# Fitting a minibinder to a mixed surface on a bacterial ATPase

This site on a bacterial ATPase poses an awkward chemical problem: aliphatic and aromatic side chains sit right beside charges of both signs. A binder has to cover the greasy surface without stripping water from charged groups that it cannot partner. All structures and outcomes here are computational, so every change in binding is predicted rather than measured.

Target sequence: MKIKNFFVLTGAMGGGKSAVLKHIRKNNFKCIDEPARQILKEQRRIKGKGVPEKDPELFCQLMLSRSVHLFQSNADYKDTVVFDRGIPDMIAYADLFGIDKNIYMNAAKVYSYNNIVFMFNGIEEIYTTDDERKMNYKAAEKFGFNVKEIYKELGYYVTDVPYMSEEERSSFIIETIEKII

Starting minibinder, 75 residues: MTEKEIGEKLYNILVKDEDMKDKINIPGLFFLVQEGDPEDAFIAIEESLEDNPEALKEVREKLEDLIEEFKRLSQ

In silico complex, binder last:
Amino acid sequence: MKIKNFFVLTGAMGGGKSAVLKHIRKNNFKCIDEPARQILKEQRRIKGKGVPEKDPELFCQLMLSRSVHLFQSNADYKDTVVFDRGIPDMIAYADLFGIDKNIYMNAAKVYSYNNIVFMFNGIEEIYTTDDERKMNYKAAEKFGFNVKEIYKELGYYVTDVPYMSEEERSSFIIETIEKII
Amino acid sequence: MTEKEIGEKLYNILVKDEDMKDKINIPGLFFLVQEGDPEDAFIAIEESLEDNPEALKEVREKLEDLIEEFKRLSQ
């Protein structure tokens, strides 16, 4: 099931995606948030175990179920939908948590977005002078490299978002989408 | 210092502690520092150690200054 008006923003943790997504929303695009924060809130309210610190496999399965629902429930929407991460990102989360990736790989093959994916890379230069910040950059960059390779292996064309202001980055994404459609 | 920077410092202190590495889900903590709300890291530590009050007390003592800074900013 491939939906050509579904576009994914993905990449390194802390790569500036959230700020850019805020600008994209202000330009009247339908944006679908990554389900992680909502699932955390829901599970903590009911004292559920489906959180990364207790049962990361259950957490990931809840995220997958929500992501598939969000994909399917928006399938008939006629205009552009921008996703804050996609189902393929779940494969990178499975690697991060050291859990079996088969169901996430299978889901990524069943539910497909537009071939053009927007990649937010880490910012190494800011953190080179502080050992603690350098450690965090390396871990975030490792996740970003893994997610980029995952999207490439699934046949997506990964477009790096240039390092520039938040507003300029949002314009780059919007203009690229408008050229495709 | 921002709440995210405090969470990053907290993560790095715990990653270096060989005793805490076995008691805390370190990949889960990293995810929460980067993708969760600013206070999720503290919630995760408390919940990871809820059945180990001696370890929880040790963590609170080690990280007292960061925990107080985080509470001040989260008001």
């Amino acid at each position: 099931m491939k939906i050509k008006n579904f576009f994914v923003l993905t990449g390194a943790m802390g790569g500036g995606k959230s700020a850019v997504l805020k600008h994209i929303r202000k330009n009247n695009f339908k944006c679908i948030d990554e389900p992680a924060r909502q699932i955390l809130k829901e599970q903590r309210r009911i004292k559920g175990k489906g959180v990364p610190e207790k049962d990361p496999e259950l957490f990931c399965q809840l995220m997958l179920s929500r992501s598939v629902h969000l994909f399917q429930s928006n399938a008939d929407y006629k205009d552009t939908v921008v996703f804050d991460r996609g189902i393929p990102d779940m494969i990178a989360y499975a690697d991060l948590f050291g859990i079996d990736k088969n169901i996430y790989m299978n889901a990524a093959k069943v539910y497909s977005y537009n071939n053009i994916v927007f990649m937010f890379n880490g910012i190494e230069e800011i953190y080179t002078t502080d050992d603690e910040r350098k450690m965090n950059y390396k871990a975030a960059e490792k996740f970003g490299f893994n997610v980029k390779e995952i999207y490439k292996e699934l046949g997506y064309y990964v477009t790096d978002v240039p390092y520039m202001s938040e507003e300029e980055r949002s314009s780059f994404i919007i203009e690229t989408i408008e050229k495709i459609i | 210092m921002t709440e995210k920077e405090i969470g990053e410092k907290l993560y790095n202190i715990l990653v270096k502690d060989e005793d805490m590495k076995d008691k805390i889900n370190i990949p889960g903590l990293f995810f929460l520092v980067q993708e969760g709300d600013p206070e999720d890291a503290f919630i995760a530590i408390e919940e990871s150690l809820e059945d180990n009050p001696e370890a929880l007390k040790e963590v609170r003592e080690k990280l007292e200054d960061l925990i107080e800074e985080f509470k001040r900013l989260s008001q």

At the outset, the binder's second helix lays Pro27, Phe30, Phe31 and Leu32 against the target's nonpolar surface. Its first helix runs past target residues Glu132 to Asn136, and its third faces target Arg44, Glu53 and Lys54. Each step mutates the parent sequence, meaning the best binder so far, and is judged against it.

## Step 1: Asn12Asp

The model says Asn12Asp weakens the interface. Binder Asn12, in the first helix, hydrogen-bonds to the backbone of target Glu132, whereas the aspartate forms a salt bridge with target Arg133. The pose shifts: binder Glu5 loses its own bridge to that arginine, binder Lys16 comes close to its like charge, and binder Phe30 leaves target Met13 and Ala139. The new ion pair probably does not repay those costs, and the parent stays.

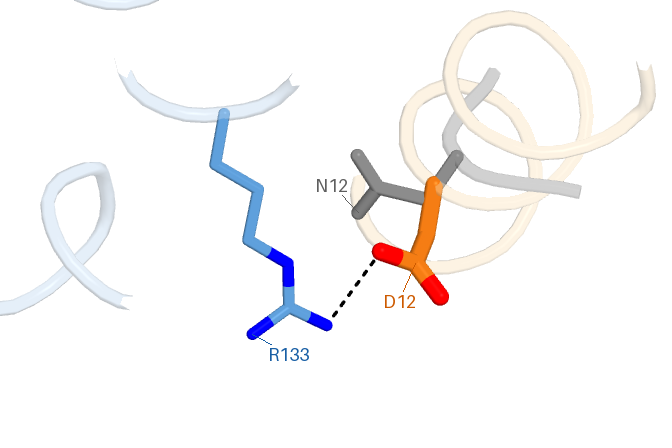
Asn12Asp near target Arg133, with the old binder laid onto the new pose, the old side chain in gray, the new one in orange and target residues in blue. The close-ups each come from a single predicted structure, whose polar contacts are dashed; the text counts only contacts that most of the models share.

## Step 2: Leu10Ile

Next comes Leu10Ile, which gives a binder predicted to be tighter than the parent. Neither side chain at this first-helix position makes a lasting contact with the target. Elsewhere, binder Phe30 gains target Leu96, and binder Asp37 gains a salt bridge to target Lys41. The branched isoleucine may adjust how the helices sit together, though the contacts do not establish a mechanism. Ile10 is carried forward.

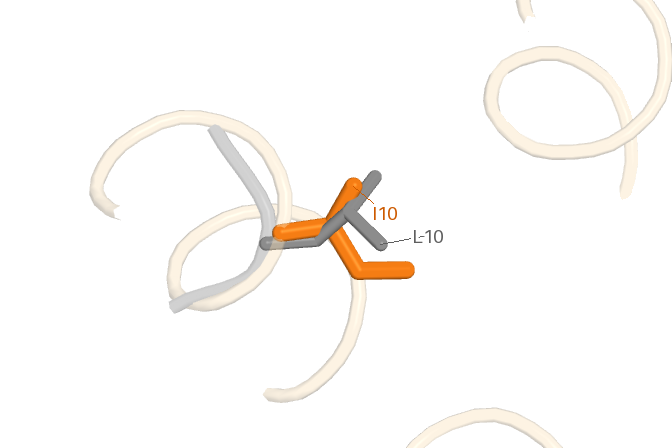
Leu10Ile, with no target residue near enough to be drawn.

## Step 3: Leu32Gly

Leu32Gly in the binder likely makes for much poorer binding. Leu32 rests against target Leu40 and Pro52, and with glycine there the complex can no longer be placed reliably. Glycine both removes the nonpolar side chain and tends to loosen a helix, and either effect could be responsible. Leucine is retained.

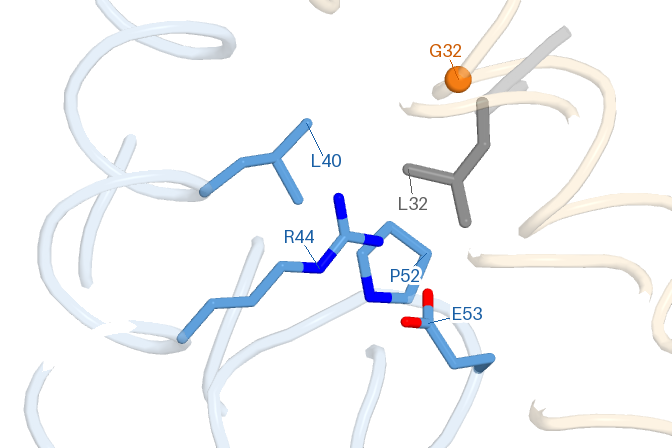
Leu32Gly beside target Leu40, Arg44, Pro52 and Glu53.

## Step 4: Phe31Glu + Glu50His

The Phe31Glu + Glu50His variant is expected to lose a great deal of affinity. Binder Phe31 fills a pocket lined by target Ala36, Pro52, Phe59, Tyr93, Leu96 and Phe97, while binder Glu50, in a loop, has no persistent partner in this parent. The variant yields no trustworthy binding arrangement. Burying a carboxylate among those side chains would be costly, so Glu31 is the natural suspect, but the two mutations are not separated. Both are dropped.

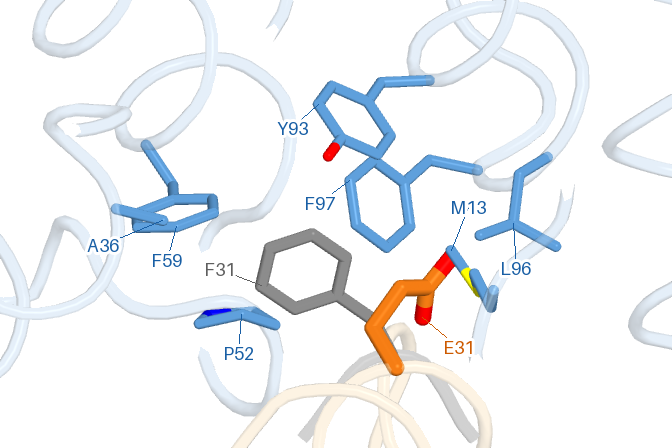
Phe31Glu, with the variant laid onto the earlier pose, among target Met13, Ala36, Pro52, Phe59, Tyr93, Leu96 and Phe97.

## Step 5: Phe30His

According to the model, Phe30His greatly weakens the interface. Binder Phe30 covers target Met13, Leu96, Ala139 and Ala140, and the histidine variant has no dependable docked position. Histidine keeps a flat ring, but it is smaller and its nitrogens need hydrogen-bond partners that these side chains cannot offer. The patch seems to call for hydrophobicity as well as shape, and Phe30 stays.

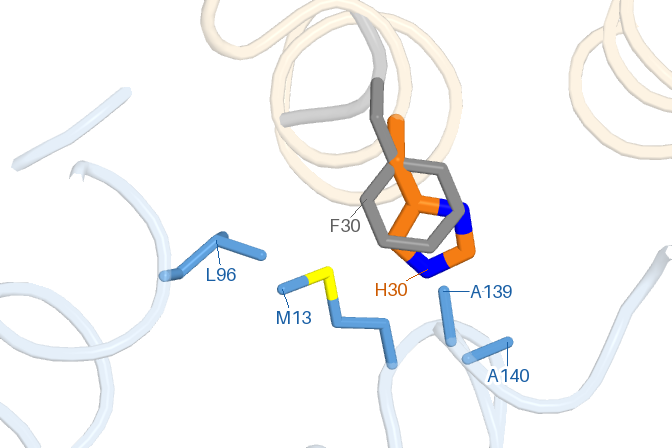
Phe30His against target Met13, Leu96, Ala139 and Ala140.

## Step 6: Lys16Ile + Phe31Val

With Lys16Ile + Phe31Val, the predicted result is a far looser binder than the parent. Binder position 16 touches target Met135 as either lysine or isoleucine. Val31 still meets target Pro52, Phe59, Tyr93 and Phe97, but no longer reaches Ala36 or Leu96, and the binder also loses contacts at Asp37, Ile43 and Glu47. Valine is suitably nonpolar yet probably too small for the pocket, although Ile16 may share the blame. The pair is discarded.

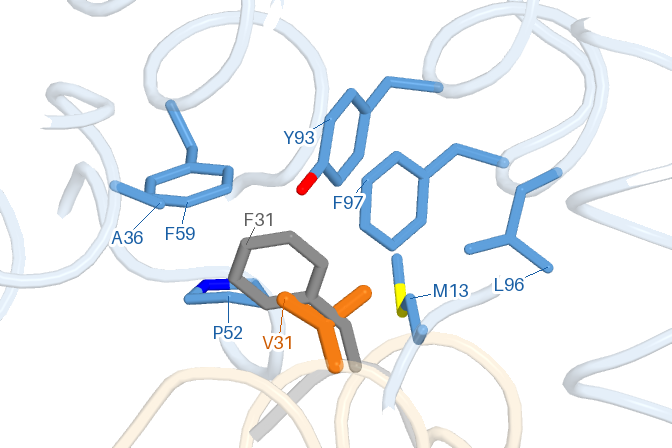
Phe31Val surrounded by target Met13, Ala36, Pro52, Phe59, Tyr93, Leu96 and Phe97.

## Step 7: Leu32Lys + Asp37Glu

Leu32Lys + Asp37Glu likely gives a much poorer binder. Lys32 keeps target Leu40 and forms a salt bridge with target Glu53, but gives up Pro52. In the binder's loop, Asp37 bridges both target Arg37 and Lys41, whereas the longer glutamate holds only Lys41. Binder Asp40 also loses its bridge to target Arg44. Trading nonpolar cover for an ion pair may be a bad bargain, but either mutation could drive the drop, and neither is kept.

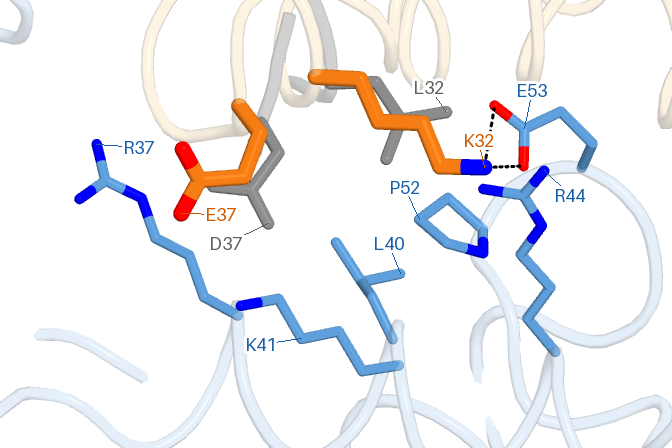
Leu32Lys + Asp37Glu near target Arg37, Leu40, Lys41, Arg44, Pro52 and Glu53.

## Step 8: Pro27Phe

The Pro27Phe variant is predicted to lose affinity sharply. At the start of the binder's second helix, Pro27 lies against target Leu96 and Phe97. The larger phenylalanine touches only Leu96, and binder Glu5 loses its salt bridge to target Arg133. Proline's compact ring probably suits both the available space and the first turn of a helix, so extra hydrophobic bulk buys nothing. The parent is unchanged.

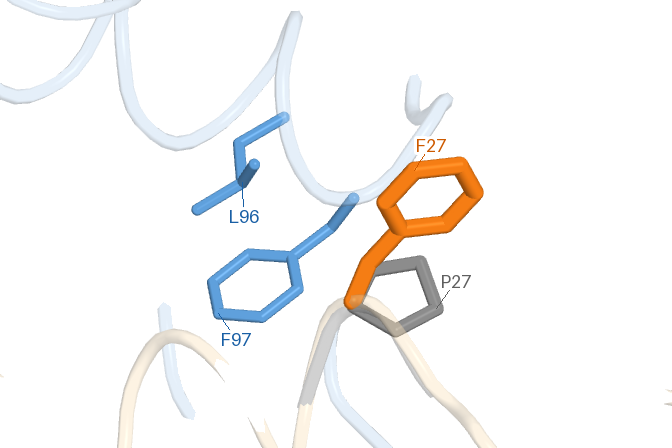
Pro27Phe next to target Leu96 and Phe97.

## Step 9: Lys9Tyr

The model has Lys9Tyr weakening the interface substantially. Binder Lys9 forms a salt bridge with target Glu132. Tyrosine instead lies against target Glu132 and Arg133 and hydrogen-bonds to Asp130, while binder Lys16 takes over the bridge to Glu132. A positive charge may suit this acidic stretch better, but the contacts alone do not explain so large a loss. Lys9 remains.

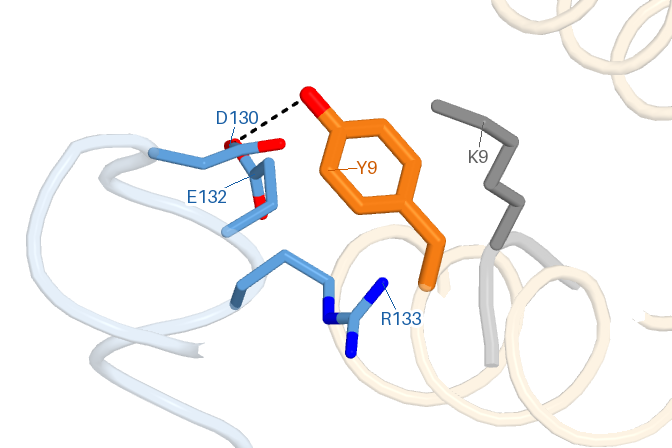
Lys9Tyr near target Asp130, Glu132 and Arg133.

## Step 10: Tyr11Trp

Tyr11Trp is evaluated next, and it is computed to bind about as tightly as the parent. Binder Tyr11 only grazes target Asn136. The broader indole settles against target Met135 and Asn136, and binder Gln34 gains a hydrogen bond to that asparagine. This edge of the interface apparently has room for a larger ring without rewarding it, so tyrosine stays.

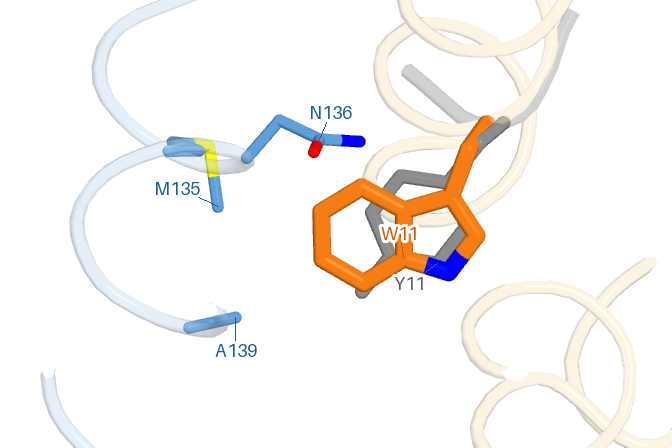
Tyr11Trp alongside target Met135, Asn136 and Ala139.

## Step 11: Asn12Asp + Glu47Asn

Asn12Asp + Glu47Asn in the binder likely improves on the parent. Binder Asn12, which in this parent hydrogen-bonds to target Asn136, becomes an aspartate bonding to the backbone of Met135 and Asn136. Binder Tyr11 now rests on both residues, and binder Gln34 hydrogen-bonds to Asn136. In the third helix, Glu47 bridges target Arg44 and Lys54 but sits near the like charge of Glu53. Asn47 surrenders the bridges, hydrogen-bonds to Glu53 and stays against Lys54.

Relief of that repulsion is a plausible benefit. However, Asp12's poor showing in step 1 came in a different parent and pose, so we cannot assign the gain to Asn47 alone. Both mutations are carried forward.

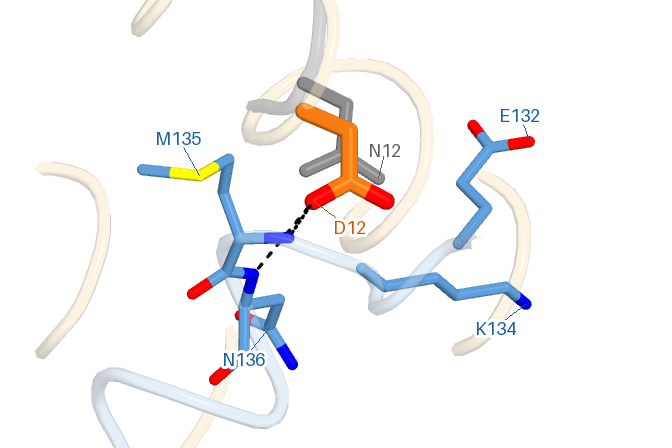
Asn12Asp beside target Glu132, Lys134, Met135 and Asn136.

## Step 12: Gln34His

The Gln34His variant is expected to keep roughly the parent's affinity. Binder Gln34 leans on target Met13 and hydrogen-bonds to Asn136. Histidine preserves the methionine contact and loses that bond, while binder Asn25 gains one to the backbone of target Pro52. The bond to Asn136 thus appears dispensable, or is compensated. With no clear advantage to histidine, Gln34 is retained.

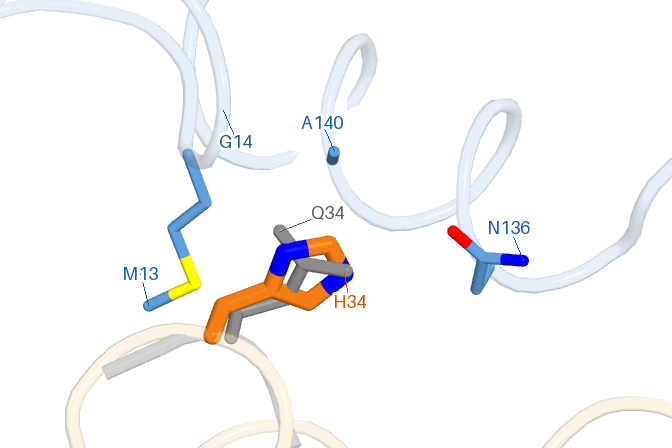
Gln34His near target Met13, Gly14, Asn136 and Ala140.

## Step 13: Ala44Tyr

The model says Ala44Tyr weakens the interface considerably. Binder Ala44, in the third helix, touches target Glu53, and tyrosine extends that contact to Pro52. Yet binder Pro27 loses target Phe97, and binder Asp37 loses its salt bridges to target Arg37 and Lys41. The ring probably acts as a wedge, gaining locally while disturbing the fit farther away. Alanine stays.

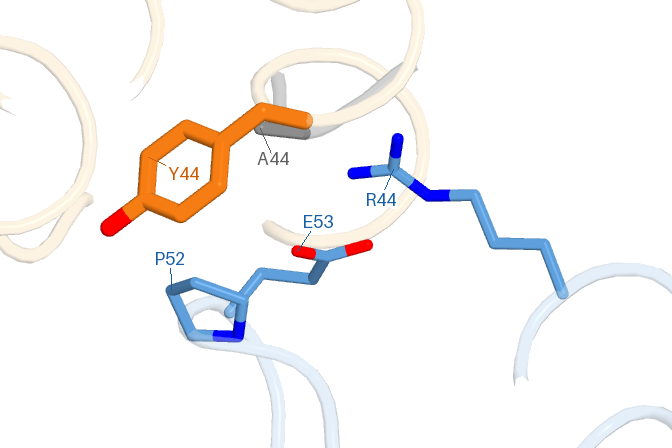
Ala44Tyr by target Arg44, Pro52 and Glu53.

## Step 14: Gly28Ala

Turning to Gly28Ala, we get a binder predicted to be tighter than the parent. Binder Gly28, in the second helix, only brushes target Pro52 and Phe97. Alanine's methyl group makes proper contact with Pro52 and Glu53, with no changes noted elsewhere. It probably fills a small gap, and alanine also favors a helix more than glycine does. Ala28 joins the parent sequence.

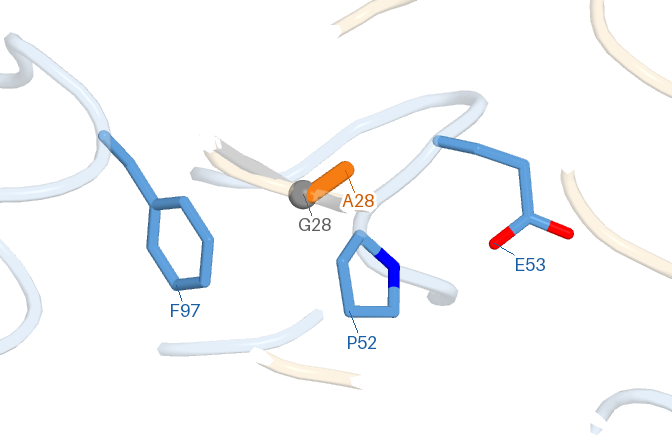
Gly28Ala facing target Pro52, Glu53 and Phe97.

## Step 15: Ala28Asn

Ala28Asn in the binder likely binds far more poorly. Asparagine hydrogen-bonds to the backbone of target Pro52 and reaches Phe97, but loses alanine's contact with Glu53. Binder Phe31 also loses touch with target Ala36. Taking glycine, alanine and asparagine together, the space seems suited to a methyl group, with a larger polar amide disturbing the neighboring pocket. Ala28 is kept.

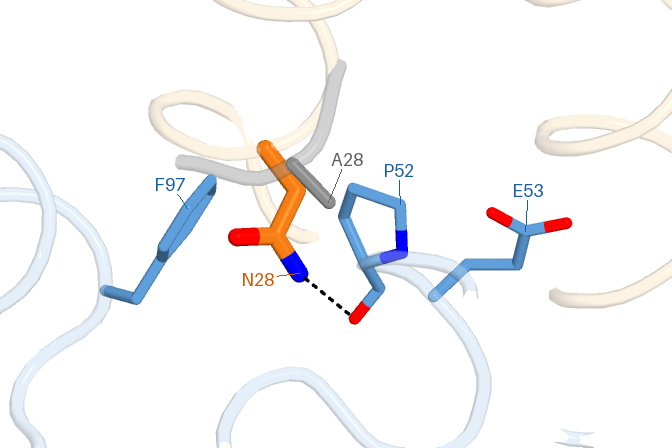
Ala28Asn facing target Pro52, Glu53 and Phe97.

## Step 16: Glu5Pro

The Glu5Pro variant is predicted to lose much of the parent's affinity. Binder Glu5 no longer holds the target in any lasting way, and neither does proline. Farther along the first helix, binder Glu8 loses target Asn136, Tyr11 loses target Met135, and Asp12 loses its hydrogen bond to the Asn136 backbone. A new bond from binder Gln34 to the backbone of target Gly14 apparently does not make up for this. Proline lacks a backbone amide hydrogen and may distort the helix. The mutation is dropped.

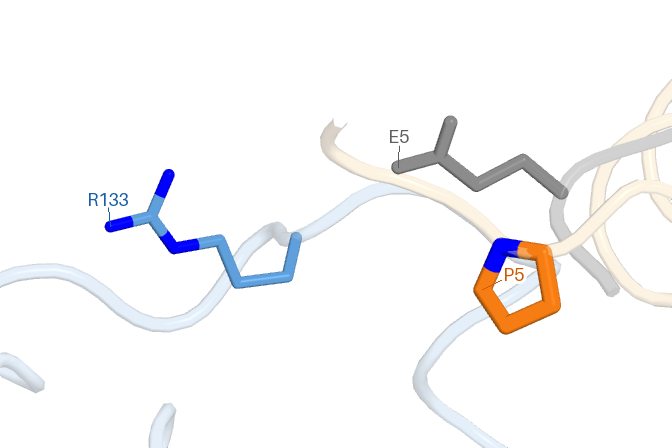
Glu5Pro near target Arg133.

## The resulting binder

The best design comes from step 14 and carries Leu10Ile + Asn12Asp + Gly28Ala + Glu47Asn. Its interface is modelled with confidence, and it is predicted to bind far better than the starting design.

Final sequence: MTEKEIGEKIYDILVKDEDMKDKINIPALFFLVQEGDPEDAFIAIENSLEDNPEALKEVREKLEDLIEEFKRLSQ

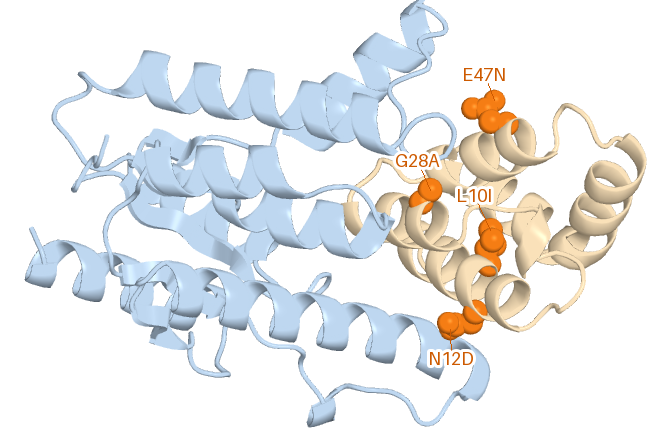
The whole final complex, with the target in pale blue, the binder in pale orange and side chains that differ from the start as orange spheres.

## What this target wants

The predictions favor a closely fitted hydrophobic core on the binder's second helix. Phe31 fills the pocket around target Phe59, Tyr93 and Phe97, Phe30 covers target Met13, Leu96, Ala139 and Ala140, and Leu32 meets target Leu40 and Pro52. Around them, compact side chains do best among those tried: proline at binder position 27 and alanine at 28 and 44.

At the rim, the modelled interface keeps binder Glu35, Asp37 and Asp40 paired with target Arg85, Arg37 and Arg44, respectively. Binder Asp12 at the backbone of target Asn136 and neutral Asn47 beside target Glu53 are favored as a pair. Away from direct contact, isoleucine is preferred at binder position 10, while positions 11 and 34 tolerate the ring substitutions tried.

The predictions argue against shrinking the binder's core side chains or making them polar, adding bulk at 27, 28 or 44, replacing Lys9 with tyrosine, or putting proline at position 5. A new hydrogen bond or salt bridge is a poor guide by itself, since several variants gain one and are still predicted to bind worse.